Side-chain recognition between a nanobody and a DUF2470 protein

A phenylalanine in a surface loop was the landmark of this site on a DUF2470 domain-containing protein from Cyanobacteriota. Near it lay a strand, an acidic loop and a helical face of mixed aliphatic and polar residues. All structures and binding outcomes described here were computed, and none was measured.

Target sequence: MSGSISKNISDRICKHMNEDHIDALLIYAQVYGSVEDASAAQMQAIDNHGMDLNVQVFDGAAVPVRINFDHTLSDAEDAHHTLIEMVKRARQSPRSPHQAMSKSRL

Starting nanobody sequence: EVQLVESGGGLVQPGGSLTLSCAASGSSVSILPAAWYRQAPGKKRELVAGISLLGTLRYMDSVKGRFTISRDNAKNSVYLQMNSLRAEDTAVYYCAASLAGRGSRLYWGQGTLVTVSS

The predicted pose of the binder on its target:
């Protein structure tokens, strides 16, 4: 259990993301959370298995969204690298990578 | 310090067209997701059109095929092209957007009036 993400570590990551990386948060919400009309997002928590976002849609309502990682994080450095890689993958994917199986269009 | 400013409203006859513009001003800002809302007297503000960070578009049903939202990040501007205008499109139109470097909240313009009347 070495490298567990404590509440203090989670709070620090959330503060950093909410202050400095709102574009990344919107990408996580849109691509991995399937909220295509996300207008704002905040990270509420991160743990070894995923992250919890509050996501606003254009109408202003905020809804909770859970995004699971594709692996169990080993420590805070793994969280950092994982969050960066998720953005890189999302920017490289077609506009609807999360909709390829559903035949949705936009 | 940071402002969203709408322009392009006015009086137009049914069937006419208008282009609304919304520009972000102030230091070091980029428009991220953006939308146009409208509010007619005595009615709730309603979403007209939205564009997400990655460019996904959303329109209310009554404007599909007539209105087009677009975004120019280099100019920090969002546009709403309105064609085939109808009397029910009469409203104050508001631009709303999230802005990079300004935290996770929505900024609003002061509105521009569109009147569709003979």

Residues are numbered sequentially along each chain, not by an antibody scheme. Initially, the target's Phe58 lay against binder Pro33 and Ala35 of CDR1 and framework Leu47, while CDR2 reached from the target's helix to its acidic loop. Each design placed replacements in the current lead, the best nanobody so far.

The first design combined Leu32Asp in CDR1 with Leu54Phe in CDR2. Leu32 had rested on target Leu26, while Leu54 lay against target Gln30 and hydrogen-bonded to it through the backbone. For this pair, predicted binding was lower, and the starting nanobody was kept. No reliable pose emerged, though a carboxylate beside a leucine was one plausible cost.

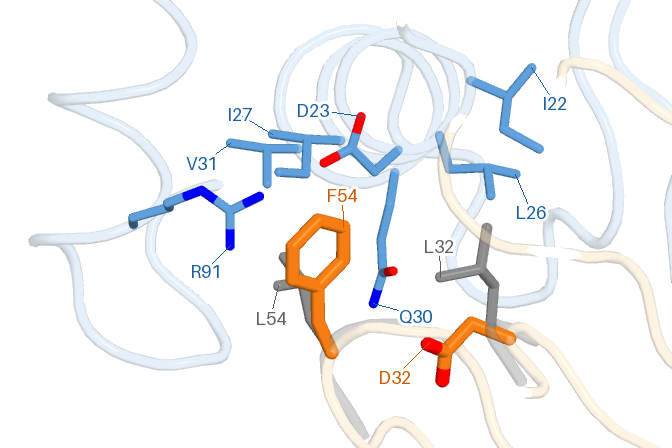
Leu32Asp and Leu54Phe are laid onto the earlier pose near target Leu26 and Gln30, with old side chains gray, new ones orange and target residues blue. Dashes in these pictures mark polar contacts in a single prediction; the text counts only contacts that most of the models share.

Arg102Leu altered a CDR3 residue with no steady target contact. The mutant looked like a wash in the prediction and was not retained. The leucine only grazed target Ile22, and although binder Ser104 gained contact there, position 102 seemed peripheral.

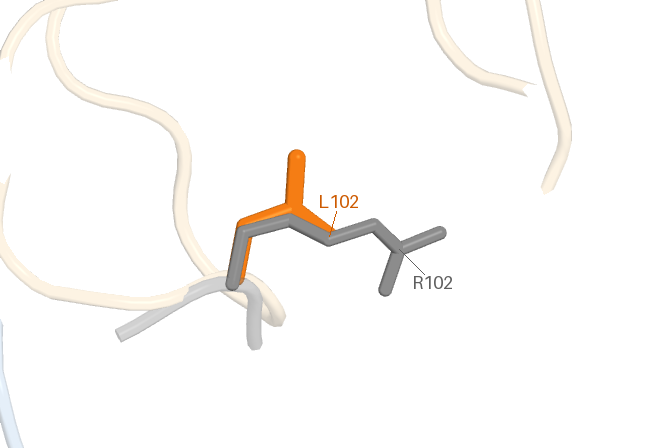
Arg102Leu is shown, with no target residue near enough to draw.

Leu53Phe came with Arg102Tyr. Leu53, in CDR2, had lain across Asp23, Leu26 and Ile27 of the target helix. The predicted affinity trailed that of the current lead, which stayed in place. Without a dependable pose, contacts could not explain the loss.

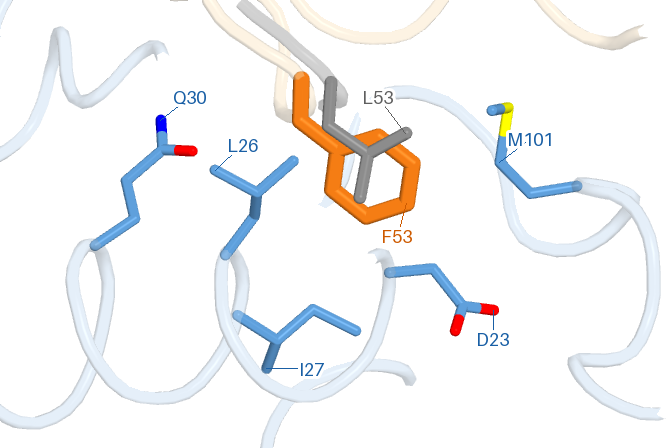
Leu53Phe is shown beside target Asp23, Leu26 and Ile27.

Leu53Ile changed the same helix-facing residue, while Pro33Asn removed a proline that touched target Leu26, Ser39 and Phe58. Compared with the current lead, this binder showed a gain in computed affinity and succeeded it. Ile53 kept the leucine's partners, Asn33 hydrogen-bonded to the backbone of target Ser39, and binder Leu32 reached target Asp23. The new bond may have helped, but neither replacement was tested alone.

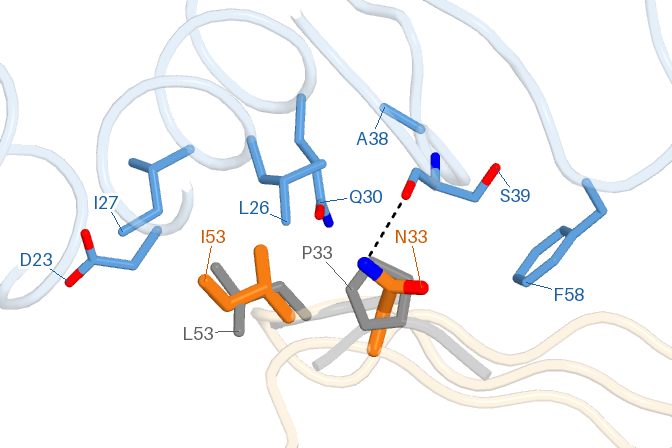
Leu53Ile and Pro33Asn are shown with target Leu26, Ile27, Ser39 and Phe58.

Ala34Val enlarged a CDR1 residue that brushed target Phe58, and Leu54Met changed the side chain resting on target Gln30. Together they hurt predicted binding severely and were dropped. The binder could not be placed with confidence, so crowding by valine or a poorer fit of flexible methionine remained conjecture.

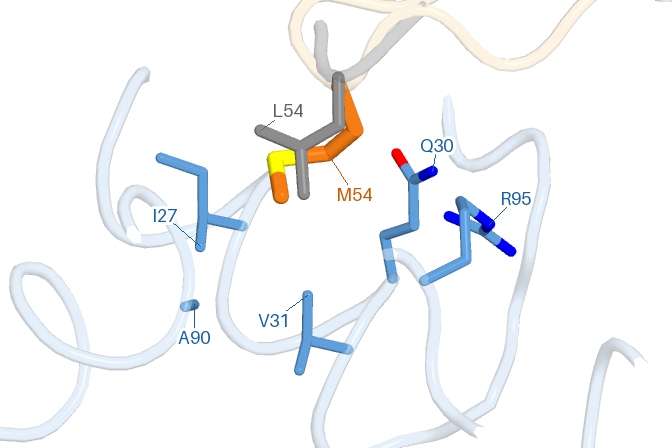
Leu54Met is laid onto the earlier pose near target Ile27, Gln30 and Val31.

Ser52Tyr in CDR2 removed a serine hydrogen-bonded to target Gln30, and Gly103Leu in CDR3 replaced a glycine that skimmed target Asn18 and Ile22. The pair appeared to improve modelled binding and was carried forward. In a shifted pose, Tyr52 lay against target Asp37, while Leu103 scarcely met target Ile22. Binder Asn33 exchanged its bond to target Ser39 for bonds to Gln30 and the Ala38 backbone, and binder Leu47 and Leu54 lost packing. The benefit may have come from this rearrangement as a whole.

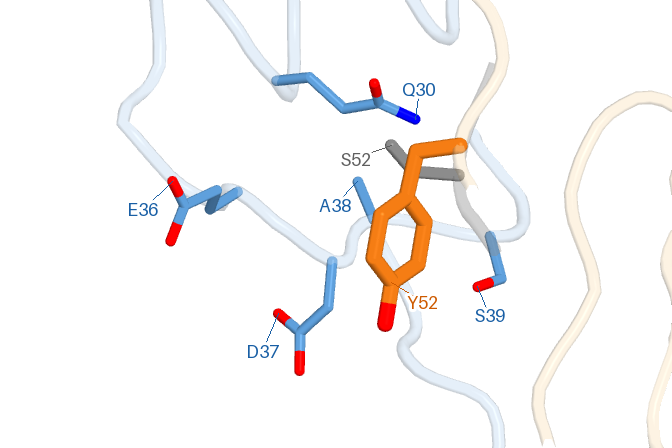
Ser52Tyr is shown with target Gln30, Glu36 and Asp37.

Asn33Ala then removed those hydrogen bonds, shortening a side chain that also touched target Ser39 and Phe58. For this single replacement, predicted binding was higher, and the design became the current lead. Binder Ala33 and Tyr52 both met target Phe58, while binder Ile53 left target Asp23 and engaged Gln30 through packing and a backbone hydrogen bond. Burying an amide costs hydration, and the smaller residue may have avoided that cost while letting CDR2 settle.

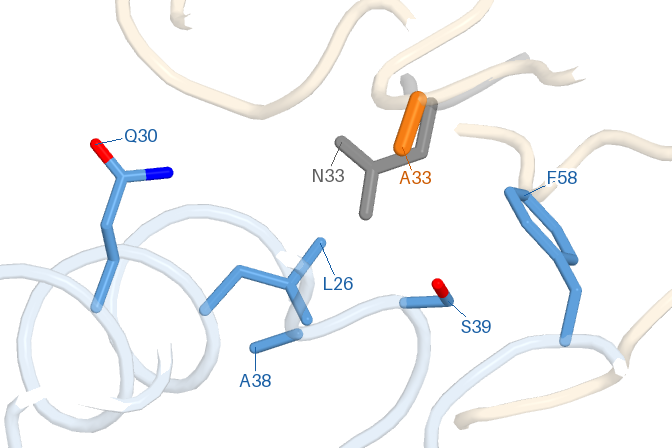
Asn33Ala is shown among target Gln30, Ala38, Ser39 and Phe58.

Ile53Thr was paired with Ser98Ile in CDR3. Ile53 had covered target Leu26, Ile27 and Gln30, and Ser98 had hydrogen-bonded to the backbone of target Ser39. The expected affinity fell far short of the current lead's, and both were discarded. No convincing pose was found. Plausibly, threonine was too small and polar for the helix, or the serine hydroxyl was missed at the strand.

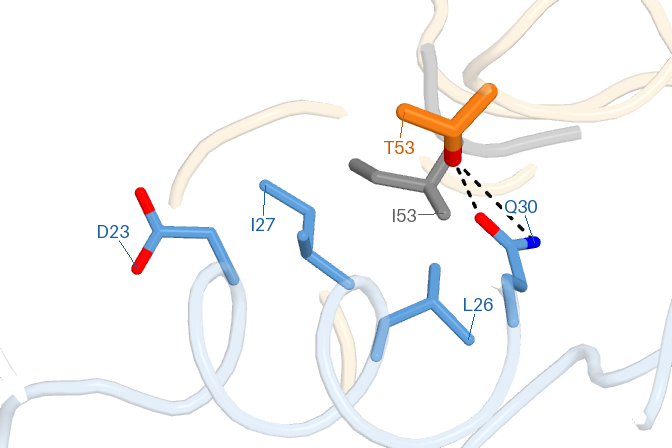
Ile53Thr is shown against target Leu26, Ile27 and Gln30.

Tyr52Gln, Gly55Ala and Ala97Ser came together. Tyr52 had contacted target Asp37 and Phe58, Gly55 in CDR2 had no steady partner, and Ala97 in CDR3 only grazed Phe58. Relative to the current lead, this binder showed a large loss of predicted affinity and was set aside. Gln52 hydrogen-bonded to the backbone of target Glu36 and Ala38, while the other new residues made little or no contact. However, binder Ile53 let go of target Gln30 and binder Arg58 stopped packing against target Asp37, losses that perhaps outweighed the new bonds.

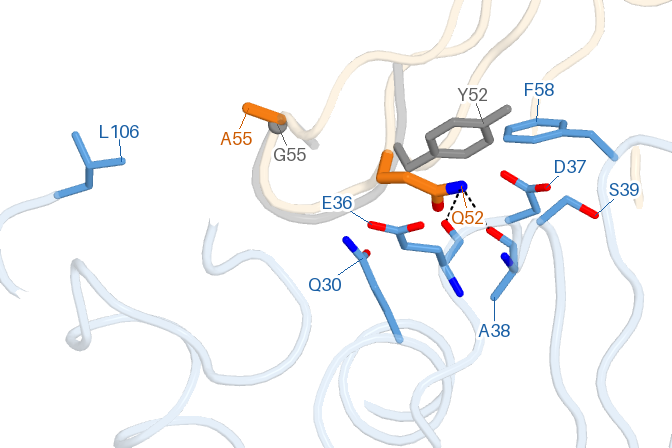
Tyr52Gln and Gly55Ala are shown with target Gln30, Glu36, Asp37 and Ala38.

Tyr52Ser, Ile53Val and Arg58Asp, all in CDR2, removed the ring beside target Phe58, shortened the residue on the helix and replaced the arginine salt-bridged to target Asp37. In the prediction this mutant looked like a long step backward, and it was not kept. Its pose was uncertain, but turning an ion pair into neighbouring negative charges was a likely contributor.

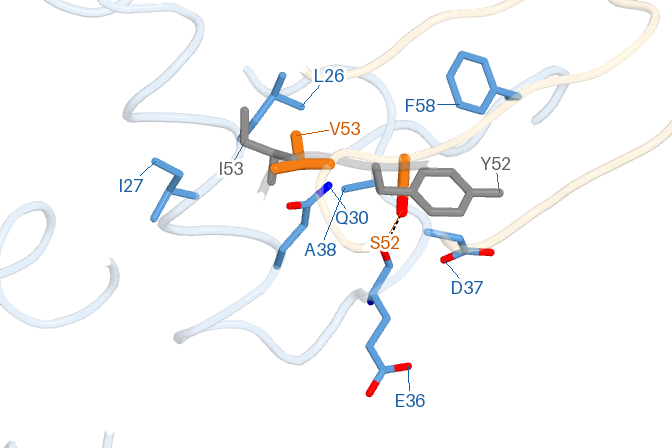
Tyr52Ser and Ile53Val are shown near target Ile27, Gln30, Asp37 and Phe58.

Ala33Phe, Arg58Asn and Ser104Phe involved all three CDRs. Ala33 had touched target Phe58, Arg58 had paired with target Asp37, and Ser104 had met target Gln42 and bonded to the Ala41 backbone. Computed affinity lagged far behind that of the current lead, which was retained. No trustworthy pose resulted; either bulky ring or the missing salt bridge could have been responsible.

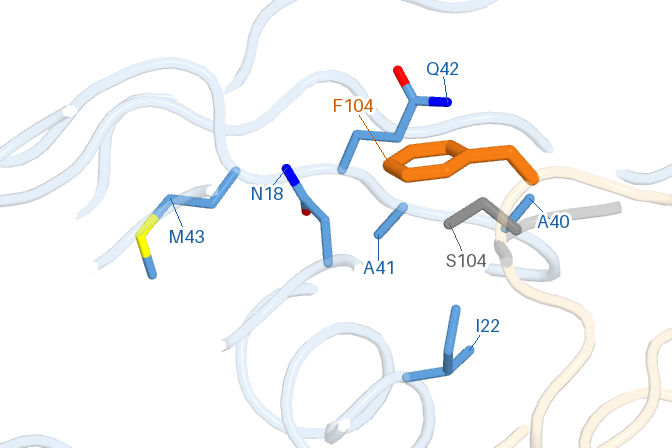
Ser104Phe is laid onto the earlier pose near target Asn18, Ile22, Ala41 and Gln42.

Another design combined Tyr52Ser, Ile53Tyr and Ser104Ala, replacing residues that lay against the target's Asp37 and Phe58, its helix, and its Gln42, respectively. This binder showed a predicted gain in affinity over the current lead and took its place. The pose shifted, and Ser52 hydrogen-bonded to target Gln30 and the Glu36 backbone while touching Phe58. Tyr53 spanned target Asp23, Leu26 and Ile27, kept the backbone bond to Gln30 and added a hydrogen bond to Arg91. Ala104 nestled against target Asn18 and Ile22, its backbone bonding to Asn18 and Gln42. Tyrosine may have suited the helix by offering a broad face with a polar tip, although its share was not isolated.

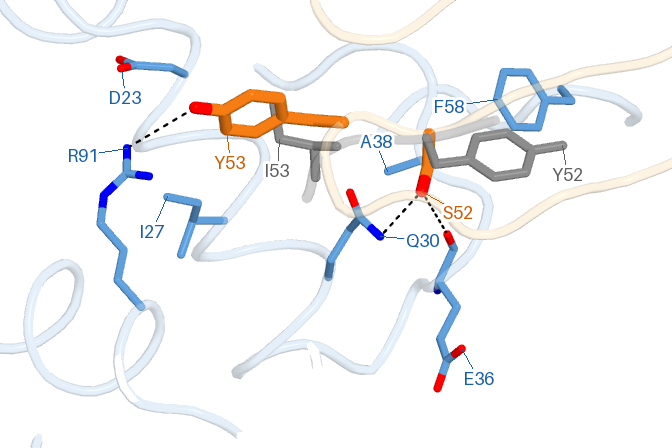
Ile53Tyr and Tyr52Ser are shown with target Ile27, Gln30, Glu36 and Arg91.

Ser52Gly removed the restored serine and its hydroxyl, and Leu106Lys changed a CDR3 residue resting on target Ser39. The change greatly hurt modelled binding and was rejected. The binder shifted again: Lys106 reached target Ser39 and Phe58, but Gly52 barely met target Glu36. Binder Leu32 lost helix contacts, and framework Tyr37 lost its bond to the target's Phe58 backbone. Loss of the serine's hydrogen bonds may have loosened CDR2.

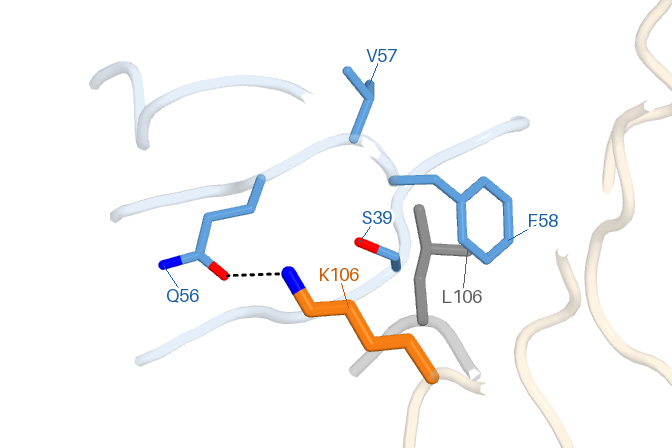
Leu106Lys is shown near target Ser39 and Phe58, with the old binder laid onto the new pose.

Tyr53Leu and Ala104Ser restored starting residues where tyrosine had reached target Arg91 and alanine had met target Asn18. These reversions appeared to impair predicted binding and were not adopted. Leu53 still covered the helix but lacked the bonds to target Gln30 and Arg91, while Ser104 gave up target Asn18 and bonded to the Ala41 backbone. This suggested that Tyr53, Ala104 or both contributed to the current lead.

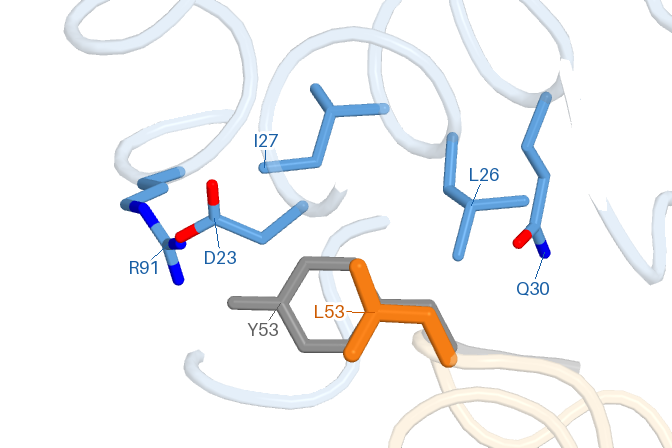
Tyr53Leu is shown beside target Leu26, Ile27, Gln30 and Arg91.

Leu54Phe, Leu99Phe and Leu106Asn replaced leucines that respectively engaged target Gln30, grazed target Ile22 from CDR3 and rested on target Ser39. For this set, computed binding was much lower, and the current lead stood. No clear pose revealed the cause, though the result fitted a preference for leucine at position 54.

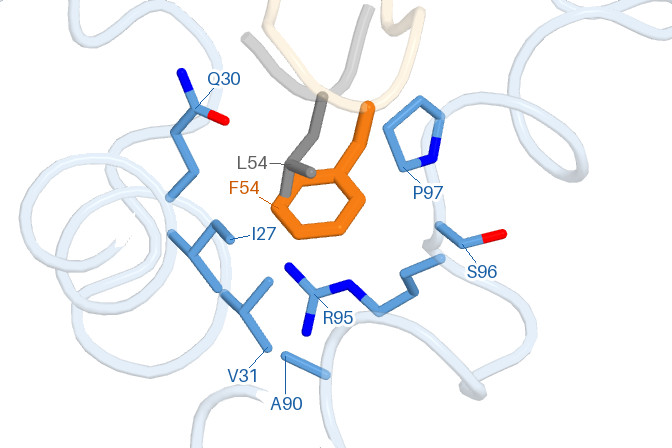
Leu54Phe is shown near target Ile27, Gln30, Val31 and Arg95.

Leu103Ile moved the branch point of a side chain lying against target Glu19. The mutant looked neither better nor worse in the prediction, so leucine stayed. Ile103 only brushed target Asn18, Glu19 and Ile22, and binder Thr56 lost a hydrogen bond to target Glu36, apparently at little cost.

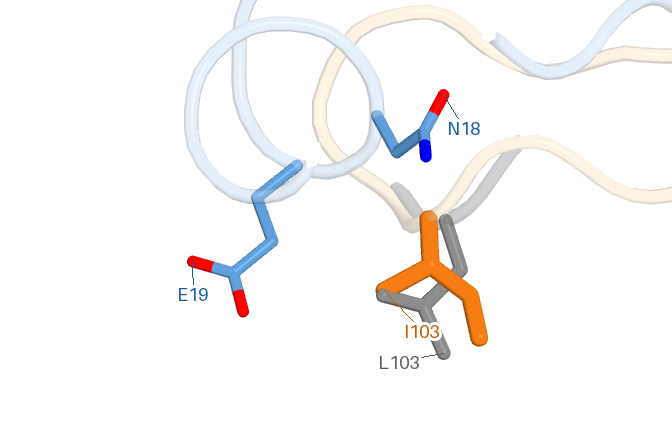
Leu103Ile is shown with target Asn18 and Glu19.

The best design overall was the one produced by Tyr52Ser, Ile53Tyr and Ser104Ala. It differed from the starting nanobody by Pro33Ala, Leu53Tyr, Gly103Leu and Ser104Ala, and was predicted to bind far better, with a confidently modelled interface.

Final nanobody sequence: EVQLVESGGGLVQPGGSLTLSCAASGSSVSILAAAWYRQAPGKKRELVAGISYLGTLRYMDSVKGRFTISRDNAKNSVYLQMNSLRAEDTAVYYCAASLAGRLARLYWGQGTLVTVSS

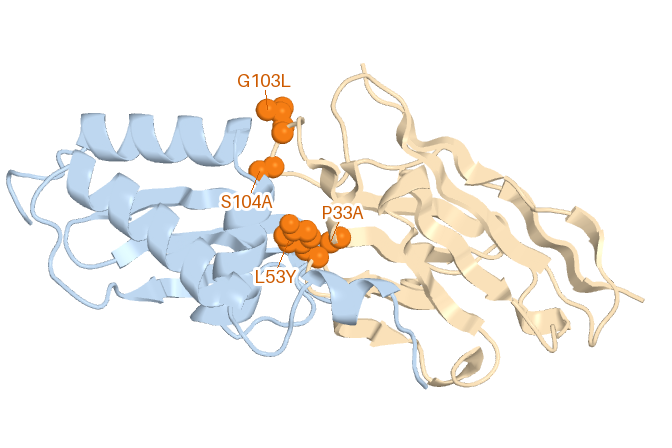
The final complex is shown with the target pale blue, the binder pale orange and side chains that differ from the start as orange spheres.

The predictions favored a binder whose CDR2 bridged the target's helix and acidic loop: a small hydrogen-bonding serine at 52, tyrosine at 53 across the helix, leucine at 54 on target Gln30, threonine at 56 by target Glu36 and positively charged arginine at 58 opposite target Asp37. Binder Ala35, Tyr37 and Leu47 surrounded target Phe58, binder Leu32 covered more of the helix, and binder Ser98 and Leu106 held target Ser39. Alanine was favored over asparagine at 33, the only gain traced to a single replacement, and it also fitted at 104. Positions 102 and 103 tolerated the single replacements tried.

The predictions disfavored designs that removed Arg58, Leu54, Ser98 or Leu106, shrank residue 53 to valine or threonine, or put aspartate at 32, glycine or glutamine at 52, or phenylalanine at 33, 53 or 104. Each of these came with other replacements, so the individual cautions remain inferences.